A nanobody against an acid-rich site on a DUF7716 domain

The most distinctive residue of this site is an arginine on the target, a lone positive charge with three aspartates among the four residues that follow it. A binder here must satisfy the acids without crowding the arginine. The target is a DUF7716 domain-containing protein from Actinomycetes, and the sequence shown may be one domain of it.

Target sequence: MLNTGQAGNTTLADIVTLALGLDTGSDEVRDGFPCIYSRLDPETLEGTLECMLERYPVVVDDREVYPEPVVEGGHGLIYYGQQFIDVIDAARSQLDGESVEPFIQALNHYRDNDDFMDF

Every structure and every binding outcome described here is computed; nothing has been measured.

The binder is a nanobody, numbered sequentially along its chain.

Starting binder sequence: QVQLQESGGGLVQAGGSLRLSCAASGSTFRIHKMGWYRQAPGKEREFVAAIIRSGKADYADSVKGRFTISRDNAKNTVYLQMNSLKPEDTAVYYCAVKLLPGSPVIYWGQGTQVTVSS

Structure prediction before any mutation:
Amino acid sequence: MLNTGQAGNTTLADIVTLALGLDTGSDEVRDGFPCIYSRLDPETLEGTLECMLERYPVVVDDREVYPEPVVEGGHGLIYYGQQFIDVIDAARSQLDGESVEPFIQALNHYRDNDDFMDF
Amino acid sequence: QVQLQESGGGLVQAGGSLRLSCAASGSTFRIHKMGWYRQAPGKEREFVAAIIRSGKADYADSVKGRFTISRDNAKNTVYLQMNSLKPEDTAVYYCAVKLLPGSPVIYWGQGTQVTVSS
């Protein structure tokens, strides 16, 4: 399980690799995975994207309020933990390898289309 | 925080046309889904149209063929072209935004009045 609140240089590829070491089909992993934030929101996500893992936003007066380290660092939300795990799990069932690149591709597909990628 | 500003509402005769715009501003990342809802006096707010970042659009049955939604991703702006307007289209039209797939929150604009007279 990743430490939340770390201000270190964690990349999207590192986060995918960590998720692949987990039981992505279980509700415990799905419900417990942190949100992914970044200072940048590129058109296409790449594995080198620097990310911060933090807890879910809290909803206050019908608006999301991000954790303080996210706000202080000028980060925005890239992926909710549940959707991230769901995308990894769906792609994983179709693939034999541990290469990160197909999973990055799946994350981009979901982000643009609201559906899971078919391999 | 995202702020939404609608424009383009007004009074128009039945059979006429209007074009609504909604610009999203503030410190924002990409916006996943943008759309329009409307609320007539004494009625519940109802879905009109939505468009996701890829350009895929959905419409309420009552407006299909008459209304067209589009977006300009560079400007974070959504448009609603309303043709062949009917008195029953009279409502306050609200811009609506979901920032990410799976977001539990819809961000709403202030609304713009559309009135269609006979």

The arginine is Arg111 of the target, followed by Asp112, Asn113, Asp114 and Asp115. Around it lie a second acidic patch (Asp41, Glu43), a hydrophobic patch (Leu40, Leu77, Ile78, with Tyr80 nearby) and an edge formed by Val59, Arg63 and Glu64. In the starting model, CDR1 of the binder reaches Asp41 and Asp114, CDR2 lies near Asp112 and Asn113, and CDR3 crosses Tyr80 towards Arg63. This design is the first baseline; each mutant below is compared with the best design so far.

1. The first mutant carries tyrosine in place of Phe29 (CDR1) and leucine in place of Pro101 (CDR3). It is predicted to be a far weaker binder than the baseline, which stays unchanged. Phe29 packs against the target's Leu40, Asp41, Gly76 and Ile78; Tyr29 keeps only Gly76. Leu101 retains Tyr110 and adds Asp114, while the binder's Arg30 loses its salt bridge with Glu43. The polar hydroxyl of tyrosine may suit the hydrophobic patch poorly, but the two mutations are not separated.

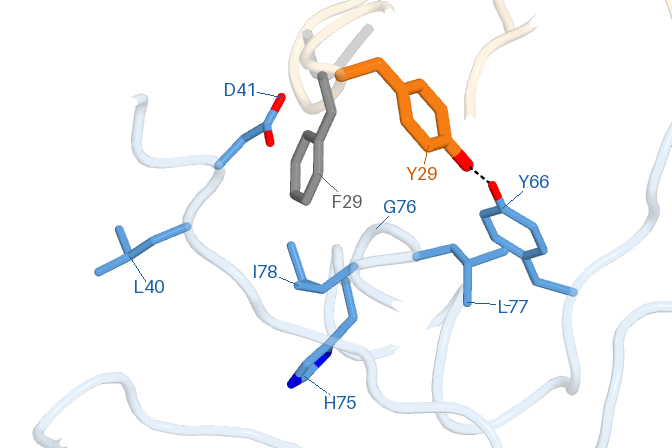
Tyrosine (orange) in place of Phe29 (gray), with Leu40, Asp41, Gly76 and Ile78 among the target residues in blue. These views use one predicted model apiece and draw its polar contacts as dashes; the text counts only contacts that most of the models share.

2. Valine in place of Ile52 (CDR2) and tryptophan in place of Tyr107 (CDR3), against the target: predicted favorable. Both mutations enter the baseline. Val52 still packs on Asn113. Trp107 still packs on Arg63 but gives up the side-chain hydrogen bond that Tyr107 makes to the backbone of Glu64. Elsewhere, the binder's Arg53 gains a salt bridge with Asp112 and Arg30 loses one with Glu43. These mixed changes do not show which mutation helps.

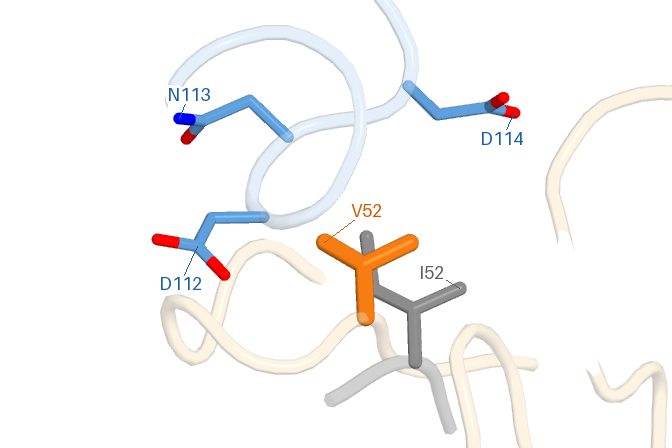
Valine in place of Ile52, shown with Asp112, Asn113 and Asp114 of the target.

3. The next mutant has arginine in place of His32 (CDR1), with asparagine in place of Pro101 and aspartate in place of Gly102 (both CDR3). Against the target, it is predicted to perform better than the baseline, and all three mutations are kept. His32 hydrogen-bonds to Asp114 and to the backbone of Arg111; Arg32 instead forms salt bridges with Asp41 and Asp112, despite lying close to Arg111. Pro101 packs on Tyr110, whereas the Asn101 side chain hydrogen-bonds to the backbones of Tyr110 and Arg111. Asp102 packs on Tyr80, Gln83 and Tyr110 and hydrogen-bonds to Tyr110, where Gly102 makes only slight contact. Arg30 regains Glu43, while Arg53 loses Asp112 and Ser103 loses a hydrogen bond to Tyr80. Added charge and polarity plausibly suit this site, though the three shares are unknown.

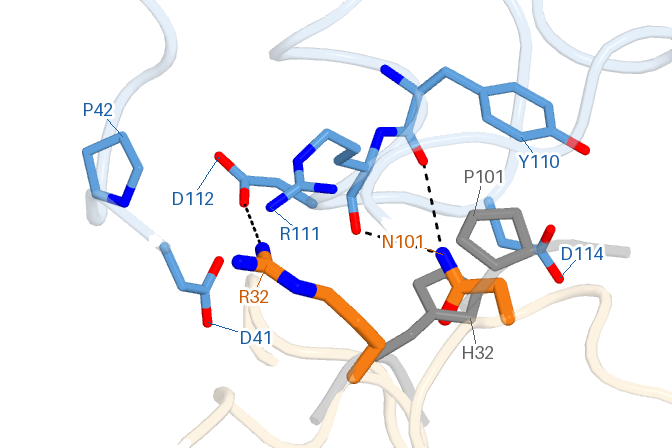
Arginine in place of His32 and asparagine in place of Pro101, shown with Asp41, Tyr110, Arg111, Asp112 and Asp114 of the target.

4. After alanine replaces Leu100, glycine replaces Ser103 and leucine replaces Pro104, all in CDR3, the binder is predicted to hold on to the target far more loosely than the baseline does. The baseline stands. Leu100 packs on Leu77 and Tyr80; Ala100 keeps only Tyr80. Position 103 touches the target lightly in both versions. Pro104 packs on Glu64, while Leu104 merely grazes it and Tyr80. Asp102 also loses its packing on Tyr80. Alanine's small side chain probably covers too little of the hydrophobic patch, though it is only one of three mutations.

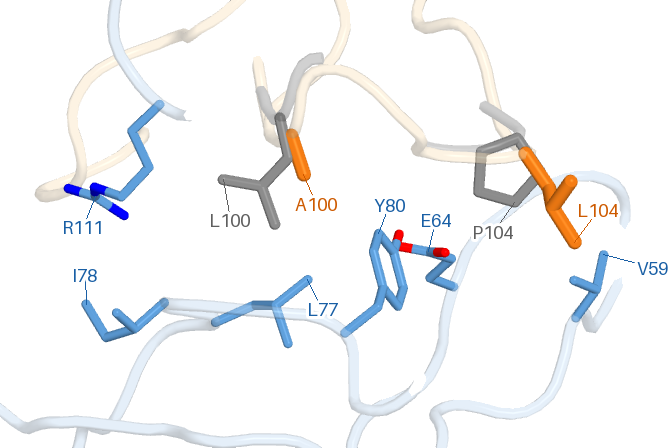
Alanine in place of Leu100 and leucine in place of Pro104, shown with Glu64, Leu77, Ile78 and Tyr80 among the target residues.

5. The mutant with leucine in place of Val105 (CDR3) is predicted to be a weaker binder than the baseline, so valine remains. Val105 packs on Val59, Asp62, Arg63 and Glu64. Leu105 keeps the last three but loses Val59, even as the binder's Arg32 gains packing on Arg111. The larger side chain may simply fit less well here.

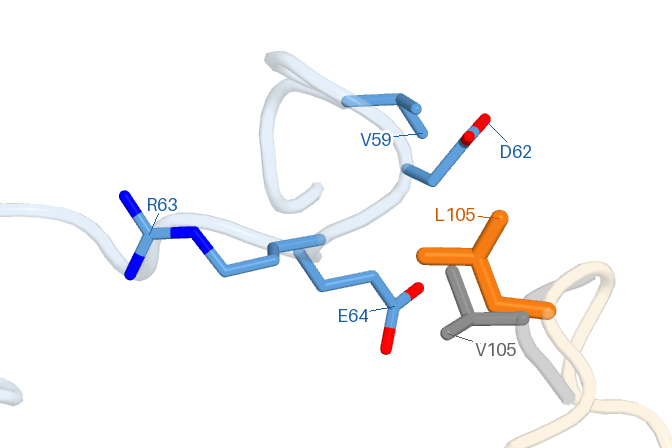
Leucine in place of Val105, shown with Val59, Asp62, Arg63 and Glu64 of the target.

6. Threonine in place of Ser54 (CDR2) and valine in place of Leu100 (CDR3), against the target: predicted strongly unfavorable. Neither is carried forward. Ser54 bonds to Asp112 through both its backbone and its side chain, and also hydrogen-bonds to Asn113. Thr54 loses only the backbone-to-backbone bond. Val100 keeps Leu77 and Tyr80, and Ser103 gains hydrogen bonds to Glu64 and Tyr80. Threonine's extra bulk may disturb the close backbone contact, but the listed contacts hardly explain so large a fall.

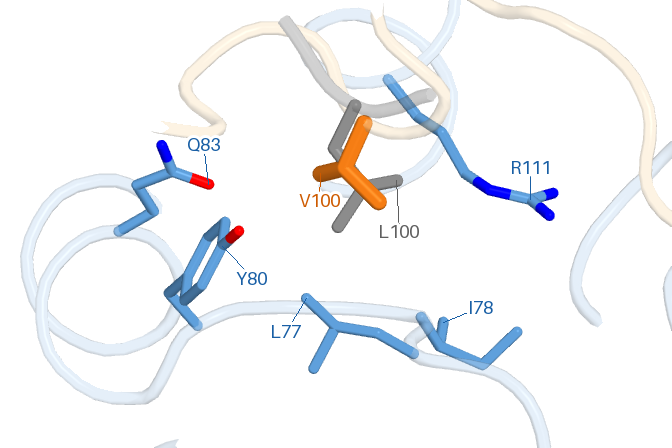
Valine in place of Leu100, shown with Leu77, Ile78 and Tyr80 among the target residues.

7. This mutant places tyrosine at three positions, in place of Arg53 and Ser54 (CDR2) and of Asn101 (CDR3). Against the target, it is predicted to perform far worse than the baseline, which is retained. In the baseline, Arg53 forms a salt bridge with Glu43, Ser54 bonds to Asp112 and Asn113, and Asn101 bonds to the backbones of Tyr110 and Arg111. The mutant's placement is too uncertain to read new contacts. Tyrosine cannot supply the positive charge that faces Glu43, which may be part of the loss.

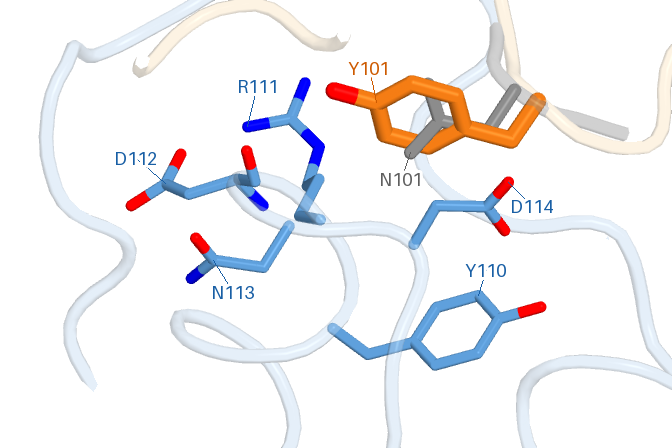
Tyrosine in place of Asn101, shown with Tyr110, Arg111, Asp112 and Asp114 among the target residues.

8. After alanine replaces Val52 (CDR2) and glycine replaces Asp102 (CDR3), the binder is predicted to hold on far more loosely than the baseline does. Both mutations are dropped. Ala52 still packs on Asn113. Gly102 loses the packing and hydrogen bond to Tyr110 and only skims Tyr80 and Gln83. The binder's Lys56 loses a hydrogen bond to the backbone of Asn113 and Val105 loses Val59, outweighing, it seems, new contacts from Arg32, Asn101 and Ser103. Glycine's lack of a side chain is a likely contributor.

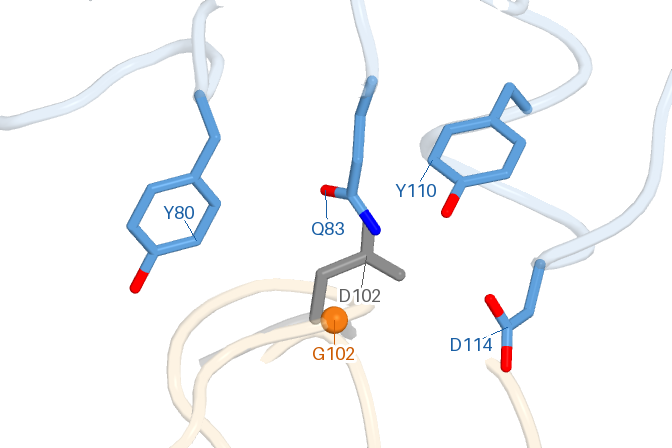
Glycine in place of Asp102, shown with Tyr80, Gln83, Tyr110 and Asp114 of the target.

9. The mutant with phenylalanine in place of Arg32 (CDR1) and valine in place of Pro104 (CDR3) is predicted to be a far weaker binder than the baseline, which does not change. Arg32 bridges Asp41 and Asp112, and Pro104 packs on Glu64. No reliable placement exists for the mutant, so its contacts stay unknown. Phenylalanine has no charge to offer the two aspartates, a plausible part of the cost.

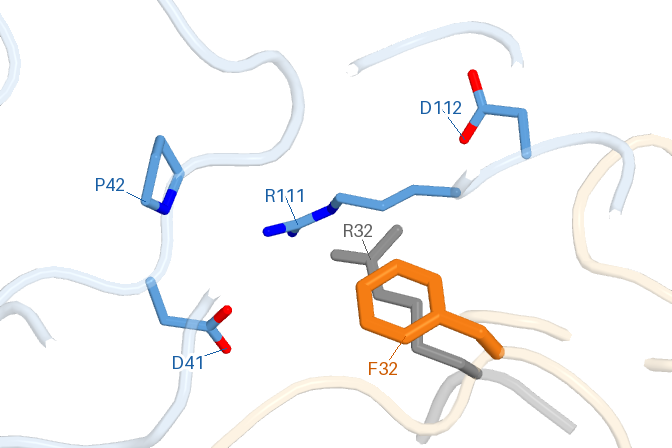
Phenylalanine in place of Arg32, shown with Asp41, Pro42, Arg111 and Asp112 of the target.

10. Tyrosine in place of Arg30 (CDR1), with proline in place of Asn101 and alanine in place of Ser103 (both CDR3), against the target: predicted strongly unfavorable. The baseline is kept. Tyr30 retains its backbone hydrogen bond to Asp41 and packs on Asp41, Pro42 and Glu43, but the salt bridges of Arg30 with Asp41 and Glu43 vanish. Pro101 packs on Tyr110, Arg111 and Asp114 without the hydrogen bonds of Asn101. Ala103 gains packing on Tyr80. Lost charge and polarity probably matter more than the packing gained, though the mutations remain unseparated.

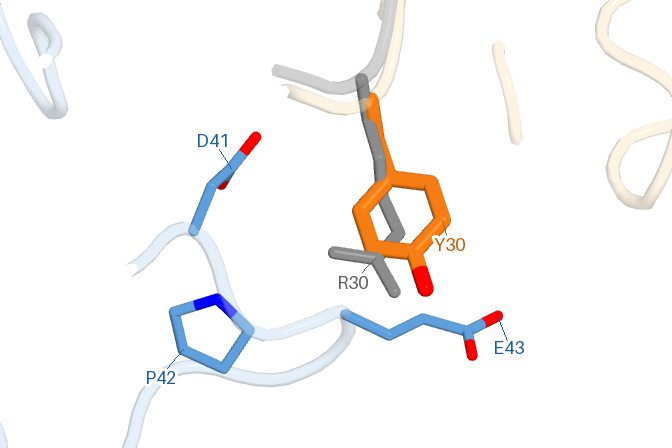
Tyrosine in place of Arg30, shown with Asp41, Pro42 and Glu43 of the target.

11. The next mutant has leucine in place of Phe29 (CDR1) and phenylalanine in place of Pro104 (CDR3). Against the target, it is predicted to perform worse than the baseline, and neither mutation is kept. Leu29 packs only on Asp41, losing Leu40, Gly76 and Ile78. Phe104 loses Glu64 and just brushes Tyr80. Leucine lacks the broad aromatic face of phenylalanine, which may explain the thinner contact at position 29.

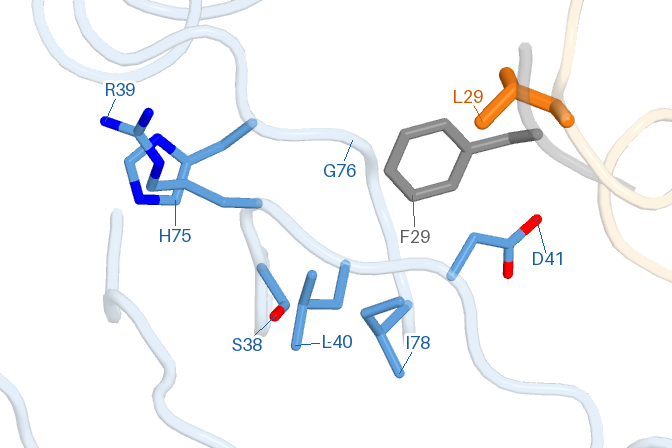
Leucine in place of Phe29, shown with Leu40, Asp41, Gly76 and Ile78 among the target residues.

12. After leucine replaces Ser54 (CDR2) and phenylalanine replaces Ser103 (CDR3), the binder is predicted to hold on to the target far more loosely than the baseline does. Both serines stay. Ser54 hydrogen-bonds to Asp112 and Asn113, while Ser103 has only slight contact with Glu64 and Tyr80. The mutant's pose is not trustworthy enough to give replacement contacts. A leucine side chain cannot hydrogen-bond, which may hurt at position 54.

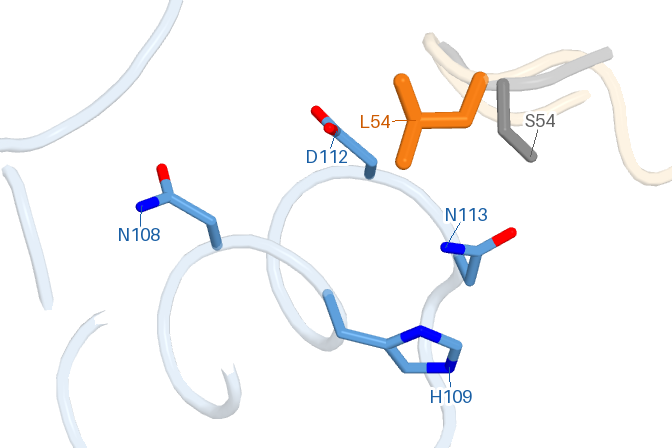
Leucine in place of Ser54, laid onto the earlier design's pose, with Asp112 and Asn113 among the target residues.

13. The mutant with tyrosine in place of both Phe29 (CDR1) and Asp102 (CDR3) is predicted to be a far weaker binder than the baseline, which stands. Tyr29 packs on Asp41 and Gly76 and gains a side-chain hydrogen bond to the backbone of Gly76, but loses Leu40 and Ile78. Tyr102 loses Tyr80, yet packs on Gln83, Tyr110 and Asp114 and hydrogen-bonds to the last two. These contacts do not account for the size of the drop.

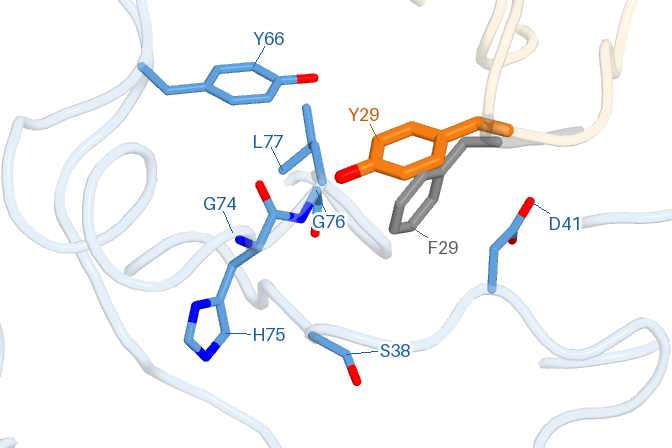
Tyrosine in place of Phe29, shown with Asp41, Gly76 and Leu77 among the target residues.

14. Proline in place of Asn101 (CDR3), against the target: predicted strongly unfavorable, and asparagine is retained. Pro101 packs on Arg111 and Asp114 but loses both hydrogen bonds to the backbones of Tyr110 and Arg111. Ser54 loses packing on Asp112, and Asp102 loses packing on Tyr80 and Tyr110; Arg32 gains packing on Arg111. Proline's side chain cannot form hydrogen bonds, the likeliest reason for the fall, and here no other mutation shares the blame.

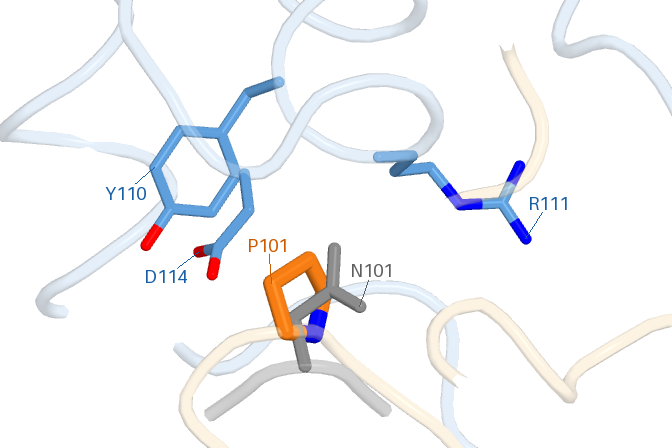
Proline in place of Asn101, shown with Tyr110, Arg111 and Asp114 of the target.

15. The next mutant has proline in place of Ile106 (CDR3). Against the target, it is predicted to perform better than the baseline, and proline is carried forward. Ile106 has no steady contact with the target, and Pro106 only skims Arg63. Ser103 gains a hydrogen bond to Tyr80. Since direct contact changes so little, the benefit may come from proline's restricted backbone steadying the loop.

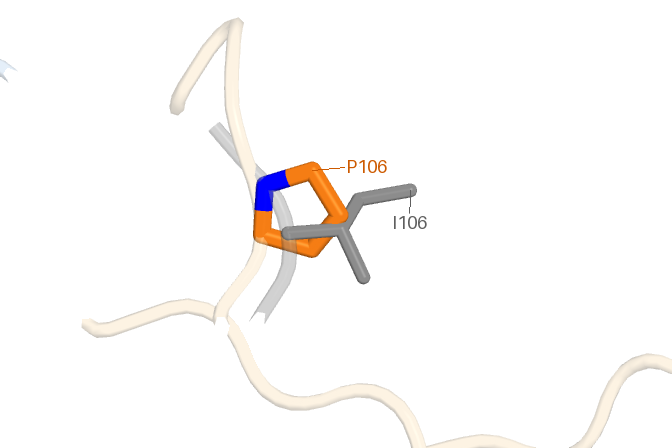
Proline in place of Ile106, with no target residue close enough to be drawn.

16. After histidine replaces Arg32 (CDR1) and glycine replaces Asp102 (CDR3), the binder is predicted to hold on far more loosely than the baseline does. Both mutations are rejected. His32 hydrogen-bonds to Asp114 and the backbone of Arg111, but the salt bridges with Asp41 and Asp112 are gone. Arg30 turns to Asp112, and Asn101 loses its bond to the backbone of Arg111. Gly102 no longer holds Tyr110. Losing two charged side chains beside this polar surface is a plausible cause, with the shares unresolved.

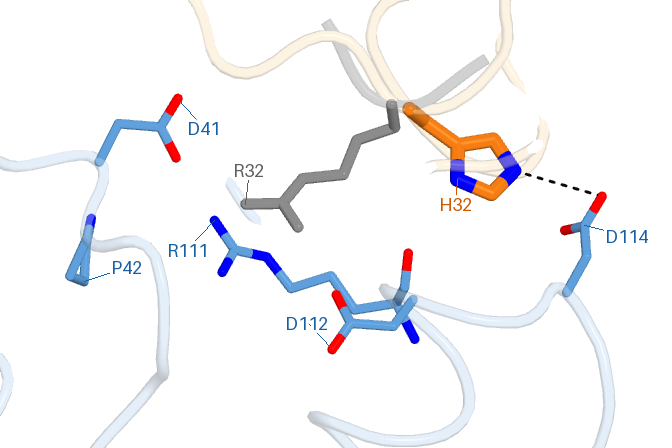
Histidine in place of Arg32, shown with Asp41, Arg111, Asp112 and Asp114 among the target residues.

17. The mutant with glycine in place of Asp102, tyrosine in place of Pro104 and tyrosine in place of Trp107, all in CDR3, is predicted to be a far weaker binder than the baseline, which is unchanged. Gly102 loses Tyr110, and Tyr104 makes only glancing contact with Glu64 and Tyr80 where Pro104 packs on Glu64. Tyr107 still packs on Arg63. The missing side chain at position 102 may contribute, but this mutant cannot isolate it.

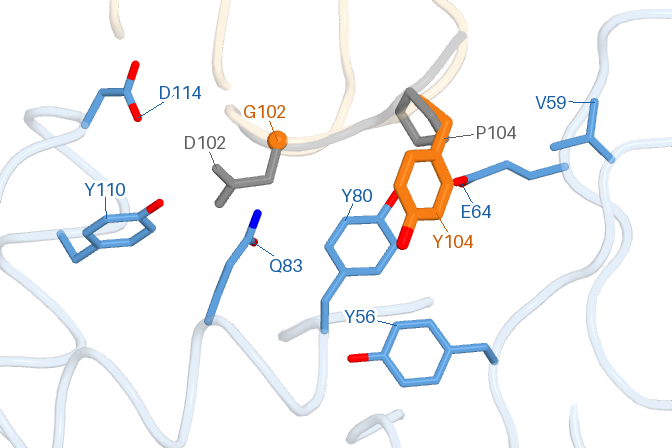
Glycine in place of Asp102 and tyrosine in place of Pro104, shown with Glu64, Tyr80, Gln83 and Tyr110 among the target residues.

18. Tyrosine in place of Trp107 (CDR3), against the target: no real effect predicted. The baseline keeps tryptophan. Both side chains pack on Arg63, and an aromatic ring of either size seems to serve.

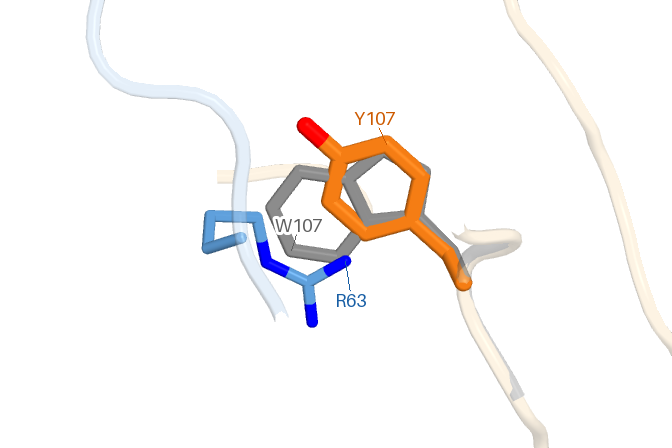
Tyrosine in place of Trp107, shown with Arg63 of the target.

The best design is therefore the baseline that carries Arg32, Val52, Asn101, Asp102, Pro106 and Trp107. It is predicted to bind far better than the starting design.

Final binder sequence: QVQLQESGGGLVQAGGSLRLSCAASGSTFRIRKMGWYRQAPGKEREFVAAIVRSGKADYADSVKGRFTISRDNAKNTVYLQMNSLKPEDTAVYYCAVKLLNDSPVPWWGQGTQVTVSS

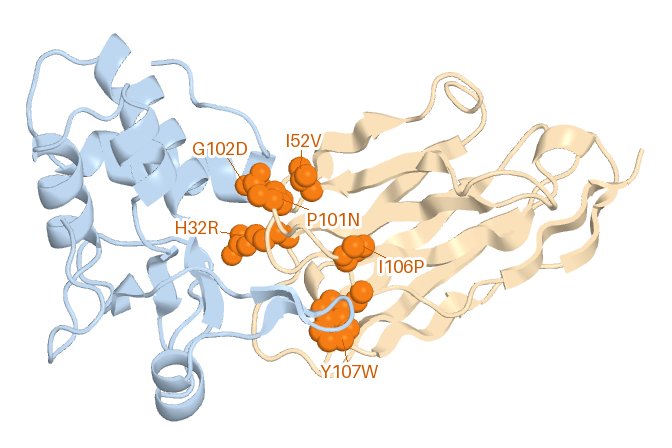
The whole final complex, with the target pale blue, the binder pale orange and the side chains that differ from the start as orange spheres.

What the predictions favor is a binder that answers the target's acids with positive charge. Arg30 and Arg53 face Glu43, Arg32 joins Asp41 to Asp112, and Lys33 and Lys56 reach Asp114 and Asp115. Uncharged replacements at positions 30, 32 and 53 all accompany predicted losses, though always alongside other mutations.

Position 101 favors a side chain that can hydrogen-bond to the backbones of Tyr110 and Arg111; proline alone is costly there. Ser54 appears to need its small, polar character near Asp112 and Asn113, and Asp102 its link to Tyr110, but neither is tested alone. The hydrophobic patch favors Phe29 and Leu100, with the same reservation. Val105 is better supported, since leucine alone weakens the prediction. Position 107 accepts tryptophan or tyrosine against Arg63, and proline at 106 helps with almost no direct contact.

The predictions advise against trimming Leu100, removing the side chain at 102, or enlarging Ser54. Replacements for Pro104 also appear only in weakened mutants, so keeping it is the cautious choice.